# A nanobody against a bacterial HTH cro/C1-type protein

The target is a bacterial HTH cro/C1-type domain-containing protein.

Target sequence: MTLLREAIGERLRRTRTSQRRTLREVSRVARVSLGYLSEVERGRKEPSSELLGSICVALDLPLDELLRRVADDLGPVYIPDVPDTLAAELVAA

Starting nanobody, numbered sequentially along the chain: QLQLVESGGGLVQAGGSMRLSCAASRNISKYSMGWHRQAPGKQRELVAKIVGNYVVYADSVKGRFTISRDNTKNTVYLQMNSLKVEDTAVYYCAAREFGSIKEYWGQGTQVTVSS

The predicted pose of the binder on its target:
């Protein structure tokens, strides 16, 4: 199962590369370090909502559209049979 | 093919106000819309951009300029207040469809701020 941060990172990377923009260019506009953006794109860092918004503005892709595309990339979520206490935690998410 | 036409430019005294308009040839709800400017002998620079519900401004215009859009009229506006001589430039409307490589540009409108 793909982690959410991995799906977000991959979609950000695809968007940036499809626009033919470098990590350096996007990180400068988003006001984050090049290394931080690289780690976010690789799914190794989970950005705050504020930082994610800044990256989205830099990419000309609003956050709601990013999230729609990420949802499409993930596809249907399969939730296996789980104990009642764990199931309550999963439903709350 | 998206076409963009700017209007509203002209001559204004320092301290004055002016509103630029950018009329788009089709629906702009799925576009990042922005204003850029180019002063004589300088590189074109971003002034303001609106991407969905997010707005960003260049530091030099923050608090003085306001970008807005009216999707029902397919029009983007730049309200410019407290104008300074250094705001003198050709102002361009630009658009990029969300996540797209292609940018569209208007012809530009001259704004001249006299002291």
């Amino acid at each position: 199962m793909t982690l959410l941060r991995e799906a977000i990172g991959e979609r950000l990377r695809r968007t940036r590369t499809s626009q033919r923009r470098t990590l350096r260019e996007v990180s400068r506009v988003a006001r984050v370090s090049l290394g931080y953006l690289s780690e976010v794109e690789r799914g190794r860092k989970e950005p705050s909502s504020e930082l994610l918004g800044s990256i989205c503005v830099a990419l000309d892709l609003p956050l709601d559209e990013l999230l729609r595309r990420v949802a499409d990339d993930l596809g249907p979520v399969y939730i296996p049979d789980v104990p009642d206490t764990l199931a309550a935690e999963l439903v709350a998410a | 093919q998206l076409q963009l036409v700017e209007s509203g430019g002209g001559l204004v005294q320092a301290g004055g106000s002016m509103r630029l308009s950018c009329a788009a040839s089709r629906n702009i709800s799925k576009y990042s819309m922005g204003w850029h400017r180019q002063a004589p002998g300088k590189q074109r620079e971003l002034v303001a951009k609106i991407v969905g519900n997010y707005v960003v401004y260049a530091d030099s215009v923050k608090g003085r300029f306001t970008i807005s859009r009216d999707n029902t009229k397919n029009t983007v506006y730049l309200q410019m207040n407290s104008l300074k001589v250094e705001d003198t430039a050709v102002y361009y409307c630009a658009a990029r469809e969300f996540g797209s490589i292609k940018e569209y540009w208007g012809q530009g409108t001259q704004v001249t701020v006299s002291s």

All structures and binding effects here are model predictions, so experiments might show something different.

## The CDR3 loop and its CDR2 neighbors

The first design carries Ile101Ser, and its predicted affinity for the target increases. In the binder's CDR3 loop, Ile101 rests against target Gln19 and Arg20, whereas serine only grazes target Ser18 and Gln19. The smaller side chain may let the loop settle, since binder Arg96 now leans on Gln19 and the backbone of binder Ser100 hydrogen-bonds to it. This becomes the working design.

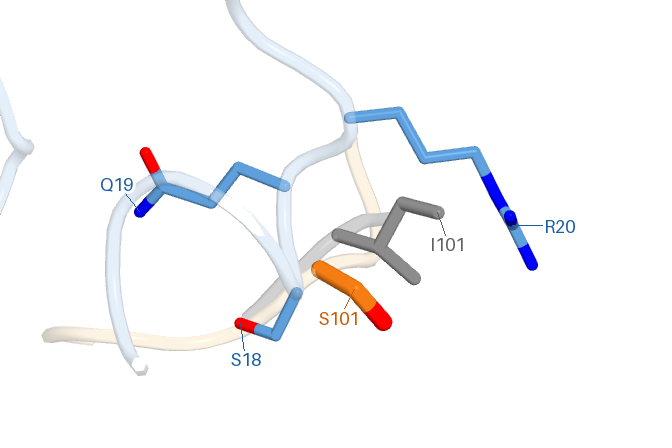
Ile101Ser, with the old side chain in gray, the new one in orange, and target Ser18, Gln19 and Arg20 in blue. In every panel, a dashed line is a polar contact in that particular model; a bond that most other predictions lack is treated as absent in the text.

For Val51Asn+Phe98Leu+Gly99Trp, predicted affinity falls far below that of the working design. Beforehand, Val51 in CDR2 and Phe98 in CDR3 both touch target Pro62, and binder Gly99 makes a backbone-to-backbone hydrogen bond with target Asp60. The variant cannot be placed reliably on the target, so lost packing and crowding by tryptophan are only possible explanations. None of these mutations is kept.

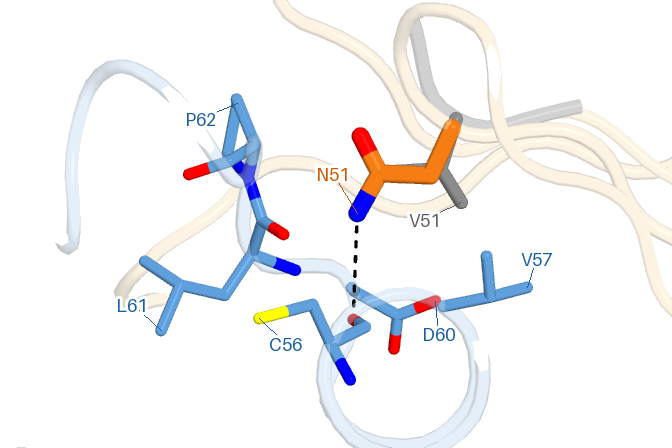
Val51Asn beside target Val57, Asp60, Leu61 and Pro62.

Phe98Tyr+Ser101Pro leaves the nanobody a stronger predicted binder. Tyrosine keeps phenylalanine's contact with target Pro62 and its backbone hydrogen bond to target Arg69, while proline brushes target Ser18 and Gln19 as serine does. Such similar contacts explain little. Proline may stiffen CDR3 in a useful shape, but neither mutation is isolated here, and both join the working design.

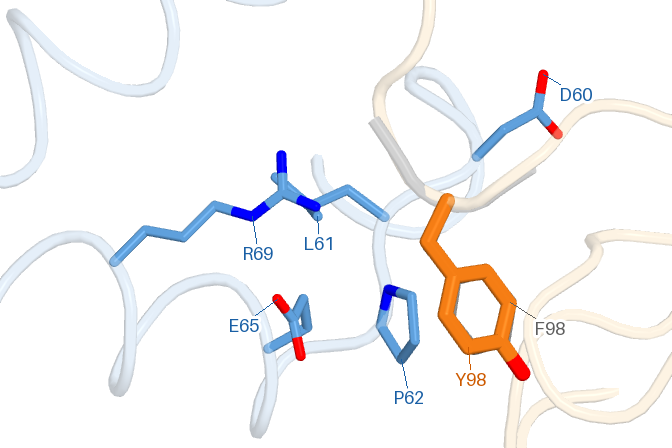
Phe98Tyr near target Pro62, Glu65 and Arg69.

Gly52Arg+Tyr98Phe+Pro101Ile is predicted to make the binder inferior to the working design. In CDR2, Gly52 only skims target Pro62. Arginine packs against it and forms a salt bridge with target Asp64, but also approaches the positive target Arg68. The other mutations restore the starting CDR3, so the loss cannot be pinned on arginine. The working design stays as it is.

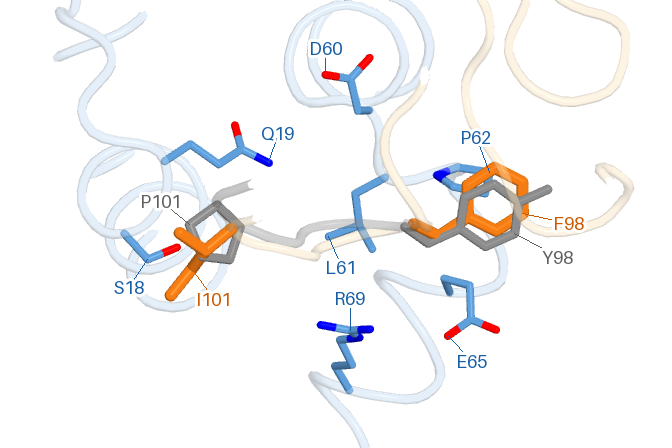
Tyr98Phe and Pro101Ile with target Ser18, Gln19, Pro62, Glu65 and Arg69.

## Around target Asp60 and Gln19

Given Ser32Asn, the nanobody is expected to bind much worse. Ser32, in CDR1, sits against target Asp60 and hydrogen-bonds to it. Asparagine stays in contact but bonds to that residue's backbone, and binder Arg96 loses its packing with target Gln19. The longer amide seems a poor substitute for a short hydroxyl, so serine stays.

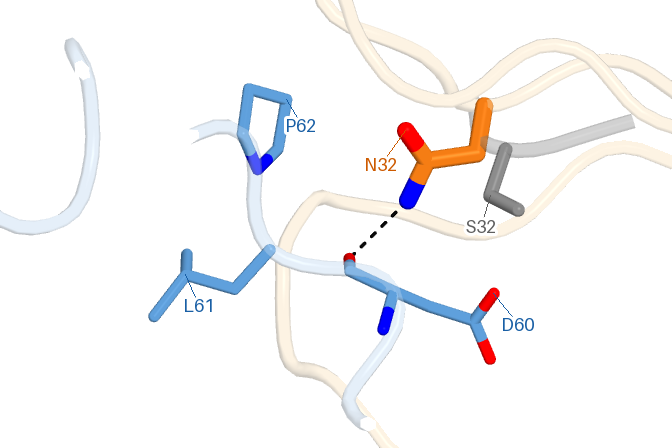
Ser32Asn next to target Asp60, Leu61 and Pro62.

The Pro101Asn variant's computed affinity decreases. Like proline, asparagine makes only glancing contact with target Ser18 and Gln19, and it also brushes target Arg20. With so little direct contact at stake, proline's advantage may lie in how its ring restricts the backbone. The working design keeps it.

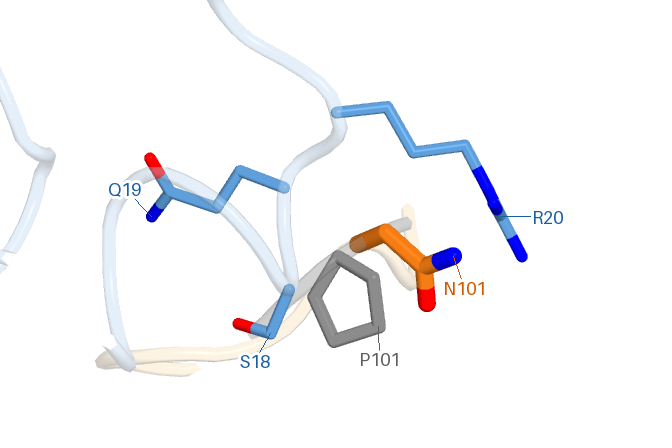
Pro101Asn alongside target Ser18, Gln19 and Arg20.

With Lys49His+Val51Met+Val56Asn, all in CDR2, predicted affinity rises relative to the working design. Binder Lys49 has a salt bridge to target Asp60 and a hydrogen bond to the backbone of target Val57, which histidine trades for a hydrogen bond to Asp60. Methionine covers the same target patch as valine: Val57, Asp60, Leu61 and Pro62. Binder position 56 loses its contact with Val57.

Over in CDR3, the backbone of Gly99 gains a hydrogen bond to target Gln19, and Pro101 settles against target Ser18. Methionine may fill its largely nonpolar patch better, though this design alone cannot assign credit. All three mutations are carried forward.

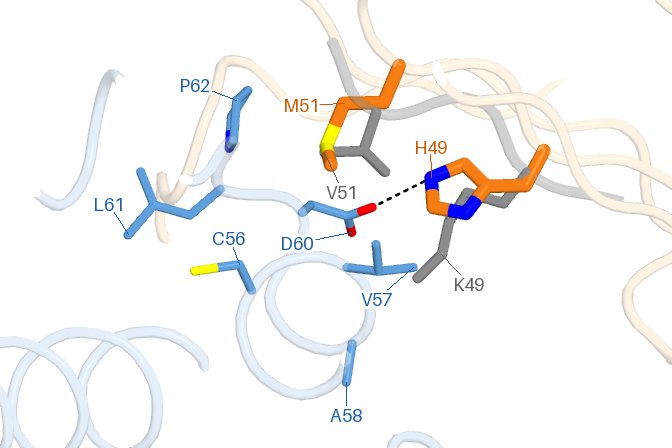
Val51Met and Lys49His facing target Val57, Asp60, Leu61 and Pro62.

Tyr98Phe+Pro101Ile leaves the nanobody a far weaker binder in the model. In the working design, Tyr98 lies against target Pro62 and Pro101 against target Ser18. With the starting residues restored, no dependable bound structure emerges. The revised CDR2 apparently cannot make up for this pair, and both reversions are dropped.

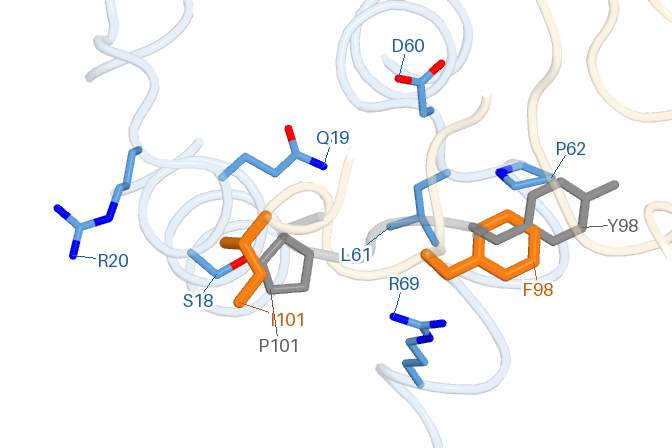
Tyr98Phe+Pro101Ile laid onto the working design's pose, near target Ser18, Gln19, Pro62 and Arg69.

## Binder positions 51, 96 and 101

In predicted binding, Met51Tyr+Arg96Gln is far inferior to the working design. Binder Arg96 forms a salt bridge with target Asp60, which neutral glutamine cannot do, and tyrosine puts a rigid ring where flexible methionine meets target Val57 and Pro62. Either could be harmful, but the variant's placement is too uncertain to tell. Neither is kept.

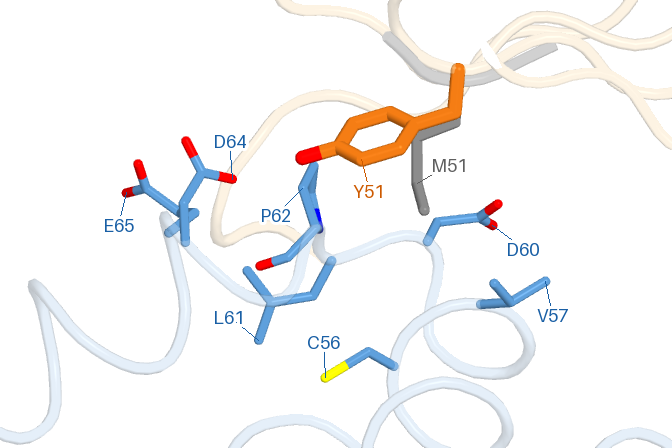
Met51Tyr overlaid on the working design's pose, with target Val57, Asp60, Leu61 and Pro62.

If the binder is given Pro101Leu, it is expected to bind much worse. Proline fits against target Ser18, while the leucine variant has no convincing bound arrangement. Leucine adds bulk and frees the backbone. Together with the isoleucine and asparagine results, this suggests that the position suits a compact residue, and proline stays.

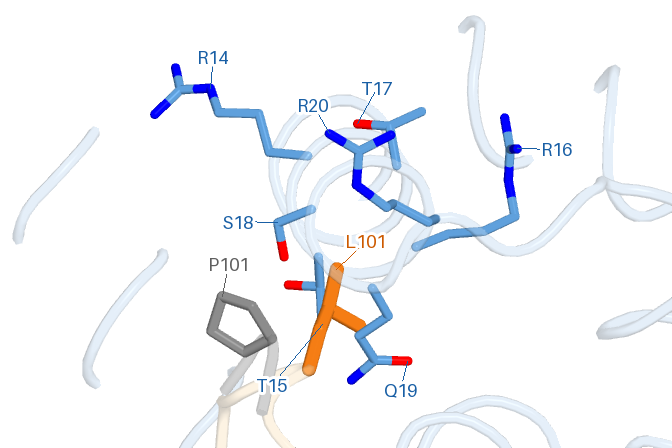
Pro101Leu laid onto the working design's pose, beside the target stretch from Arg14 to Arg20.

The Met51Val variant's modelled affinity decreases. Both side chains touch target Val57, Asp60, Leu61 and Pro62, so the contact partners do not explain the difference. Methionine's longer, flexible chain may follow that surface more closely. This reversion isolates a contribution from Met51, which remains in the working design.

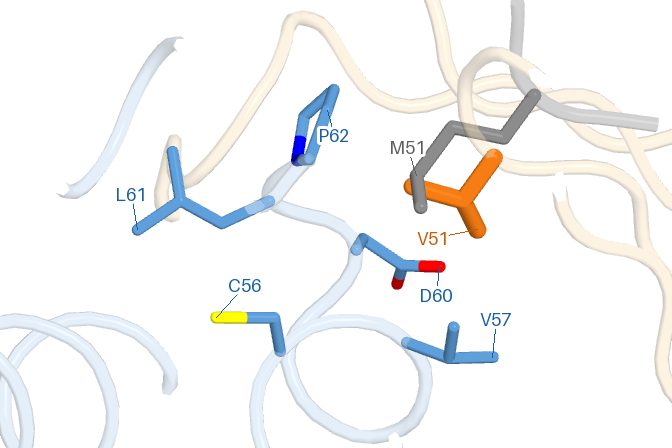
Met51Val against target Val57, Asp60, Leu61 and Pro62.

For Arg96Lys+Pro101Ser, predicted affinity falls steeply. Lysine preserves the positive charge but lacks arginine's flat, multi-donor guanidinium group, which may matter against target Gln19 and Asp60. Serine removes the proline ring beside target Ser18. The model gives no trustworthy complex, the two effects cannot be separated, and the pair is set aside.

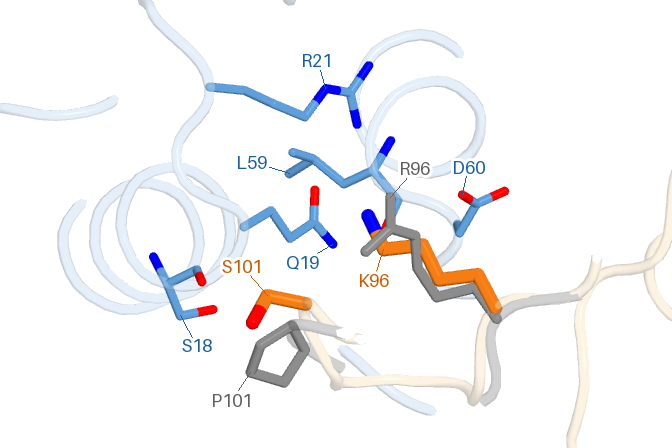
Arg96Lys+Pro101Ser overlaid on the working design's pose, with target Ser18, Gln19, Arg21 and Asp60.

## The loops facing target Val57 and Asp60

Ser32Asp+Tyr54Phe yields a much weaker predicted binder. Aspartate brings a negative charge to the spot where serine hydrogen-bonds to target Asp60. Phenylalanine removes the hydroxyl from Tyr54, the CDR2 residue resting on target Val57. Charge repulsion is a plausible cause, but the variant has no reliable structure to check it against. Both mutations are discarded.

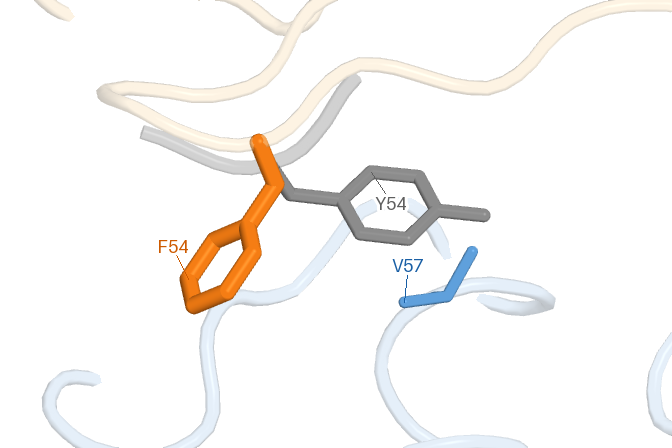
Tyr54Phe laid onto the working design's pose, next to target Val57.

Ser32Thr+Tyr54Asp is computed to make the binder far inferior to the working design. Threonine adds a methyl group beside target Asp60, and aspartate replaces the aromatic ring on nonpolar target Val57 with a small charged group. The binding mode is unresolved and either change could be responsible, so neither is adopted.

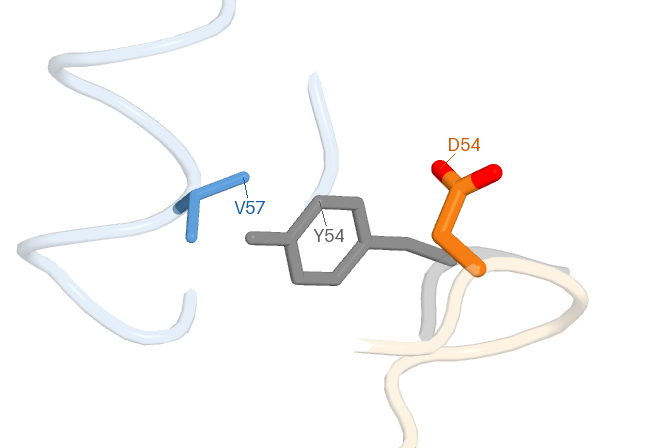
Tyr54Asp overlaid on the working design's pose, beside target Val57.

Given Tyr54Val+Pro101Ser, the nanobody is predicted to bind far worse. Valine is hydrophobic but may be too short to reach target Val57 as tyrosine does, while serine gives up proline's rigidity near target Ser18. The model cannot settle on a complex, leaving each mutation's share unknown. The working design is unchanged.

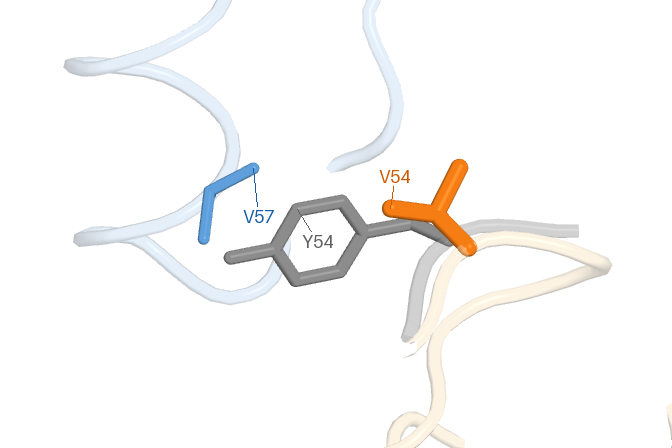
Tyr54Val laid onto the working design's pose, near target Val57.

With Ser32Thr alone, predicted affinity decreases sharply. Threonine retains a hydroxyl that could bond to target Asp60, yet no credible bound structure results. As with asparagine, the site may be too tight for anything larger than serine, which stays. This mutation could also account for the Ser32Thr+Tyr54Asp result, so that design says little about binder position 54.

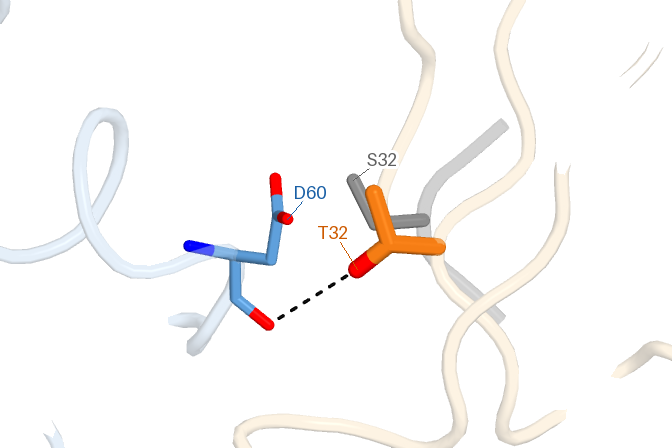
Ser32Thr beside target Asp60.

For Ser32Lys+Arg96Gln+Pro101Ala, computed affinity falls far below the working design's. These mutations replace the serine and arginine that hold target Asp60, along with the proline on target Ser18. Lysine could in principle pair with Asp60, but there is no dependable placement to show that it does. None is carried forward.

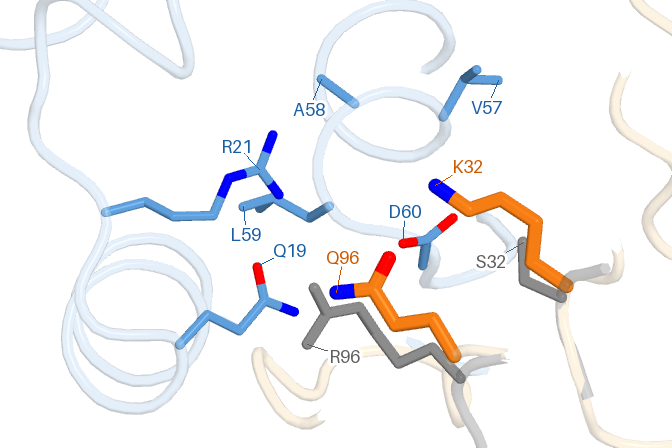
Arg96Gln and Ser32Lys overlaid on the working design's pose, with target Gln19, Arg21 and Asp60.

Met51Phe leaves the nanobody a far weaker predicted binder. Methionine lies across target Val57, Asp60, Leu61 and Pro62, whereas the phenylalanine variant cannot be positioned with any certainty. Both side chains are hydrophobic, which points to shape: a broad, rigid ring may not fit where a slender chain does. Methionine stays.

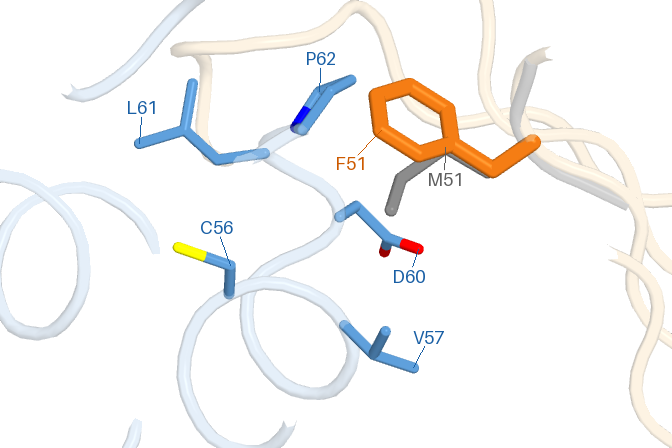
Met51Phe laid onto the working design's pose, facing target Val57, Asp60, Leu61 and Pro62.

## The interface as a whole

The best design overall is Lys49His+Val51Met+Val56Asn+Phe98Tyr+Ile101Pro, which is predicted to bind far better than the starting nanobody.

Final sequence: QLQLVESGGGLVQAGGSMRLSCAASRNISKYSMGWHRQAPGKQRELVAHIMGNYVNYADSVKGRFTISRDNTKNTVYLQMNSLKVEDTAVYYCAAREYGSPKEYWGQGTQVTVSS

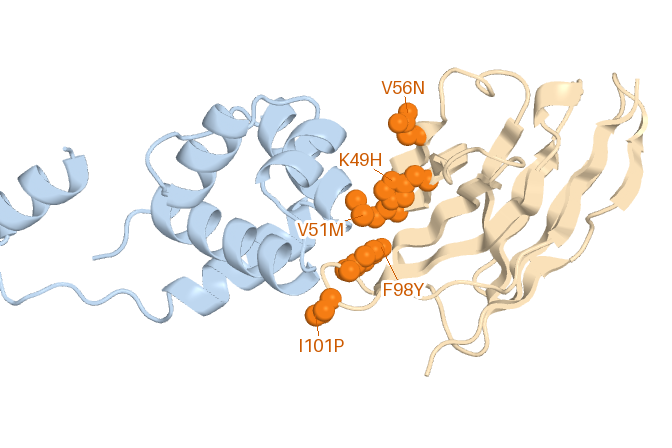
The whole final complex, with the target in pale blue, the binder in pale orange, and side chains that differ from the start as orange spheres.

The predictions favor a binder that surrounds target Asp60, with hydrogen bonds from Ser32, His49 and the Gly99 backbone and a salt bridge from Arg96. Next to this polar center, they favor a flexible, hydrophobic methionine at binder position 51, spanning target Val57 to Pro62. Beside target Ser18, they favor a compact, rigid proline at binder position 101. The binder's aromatic Tyr54 and Tyr98 cover target Val57 and Pro62, respectively.

The evidence is firmest for binder Ser32, Met51 and Pro101, because the other positions change only in combination. The predictions argue against enlarging Ser32 even by a methyl group, giving position 51 a short branched chain or an aromatic ring, and adding bulk at 101. More tentatively, they favor leaving the binder's Tyr54, Arg96 and Gly99 in place.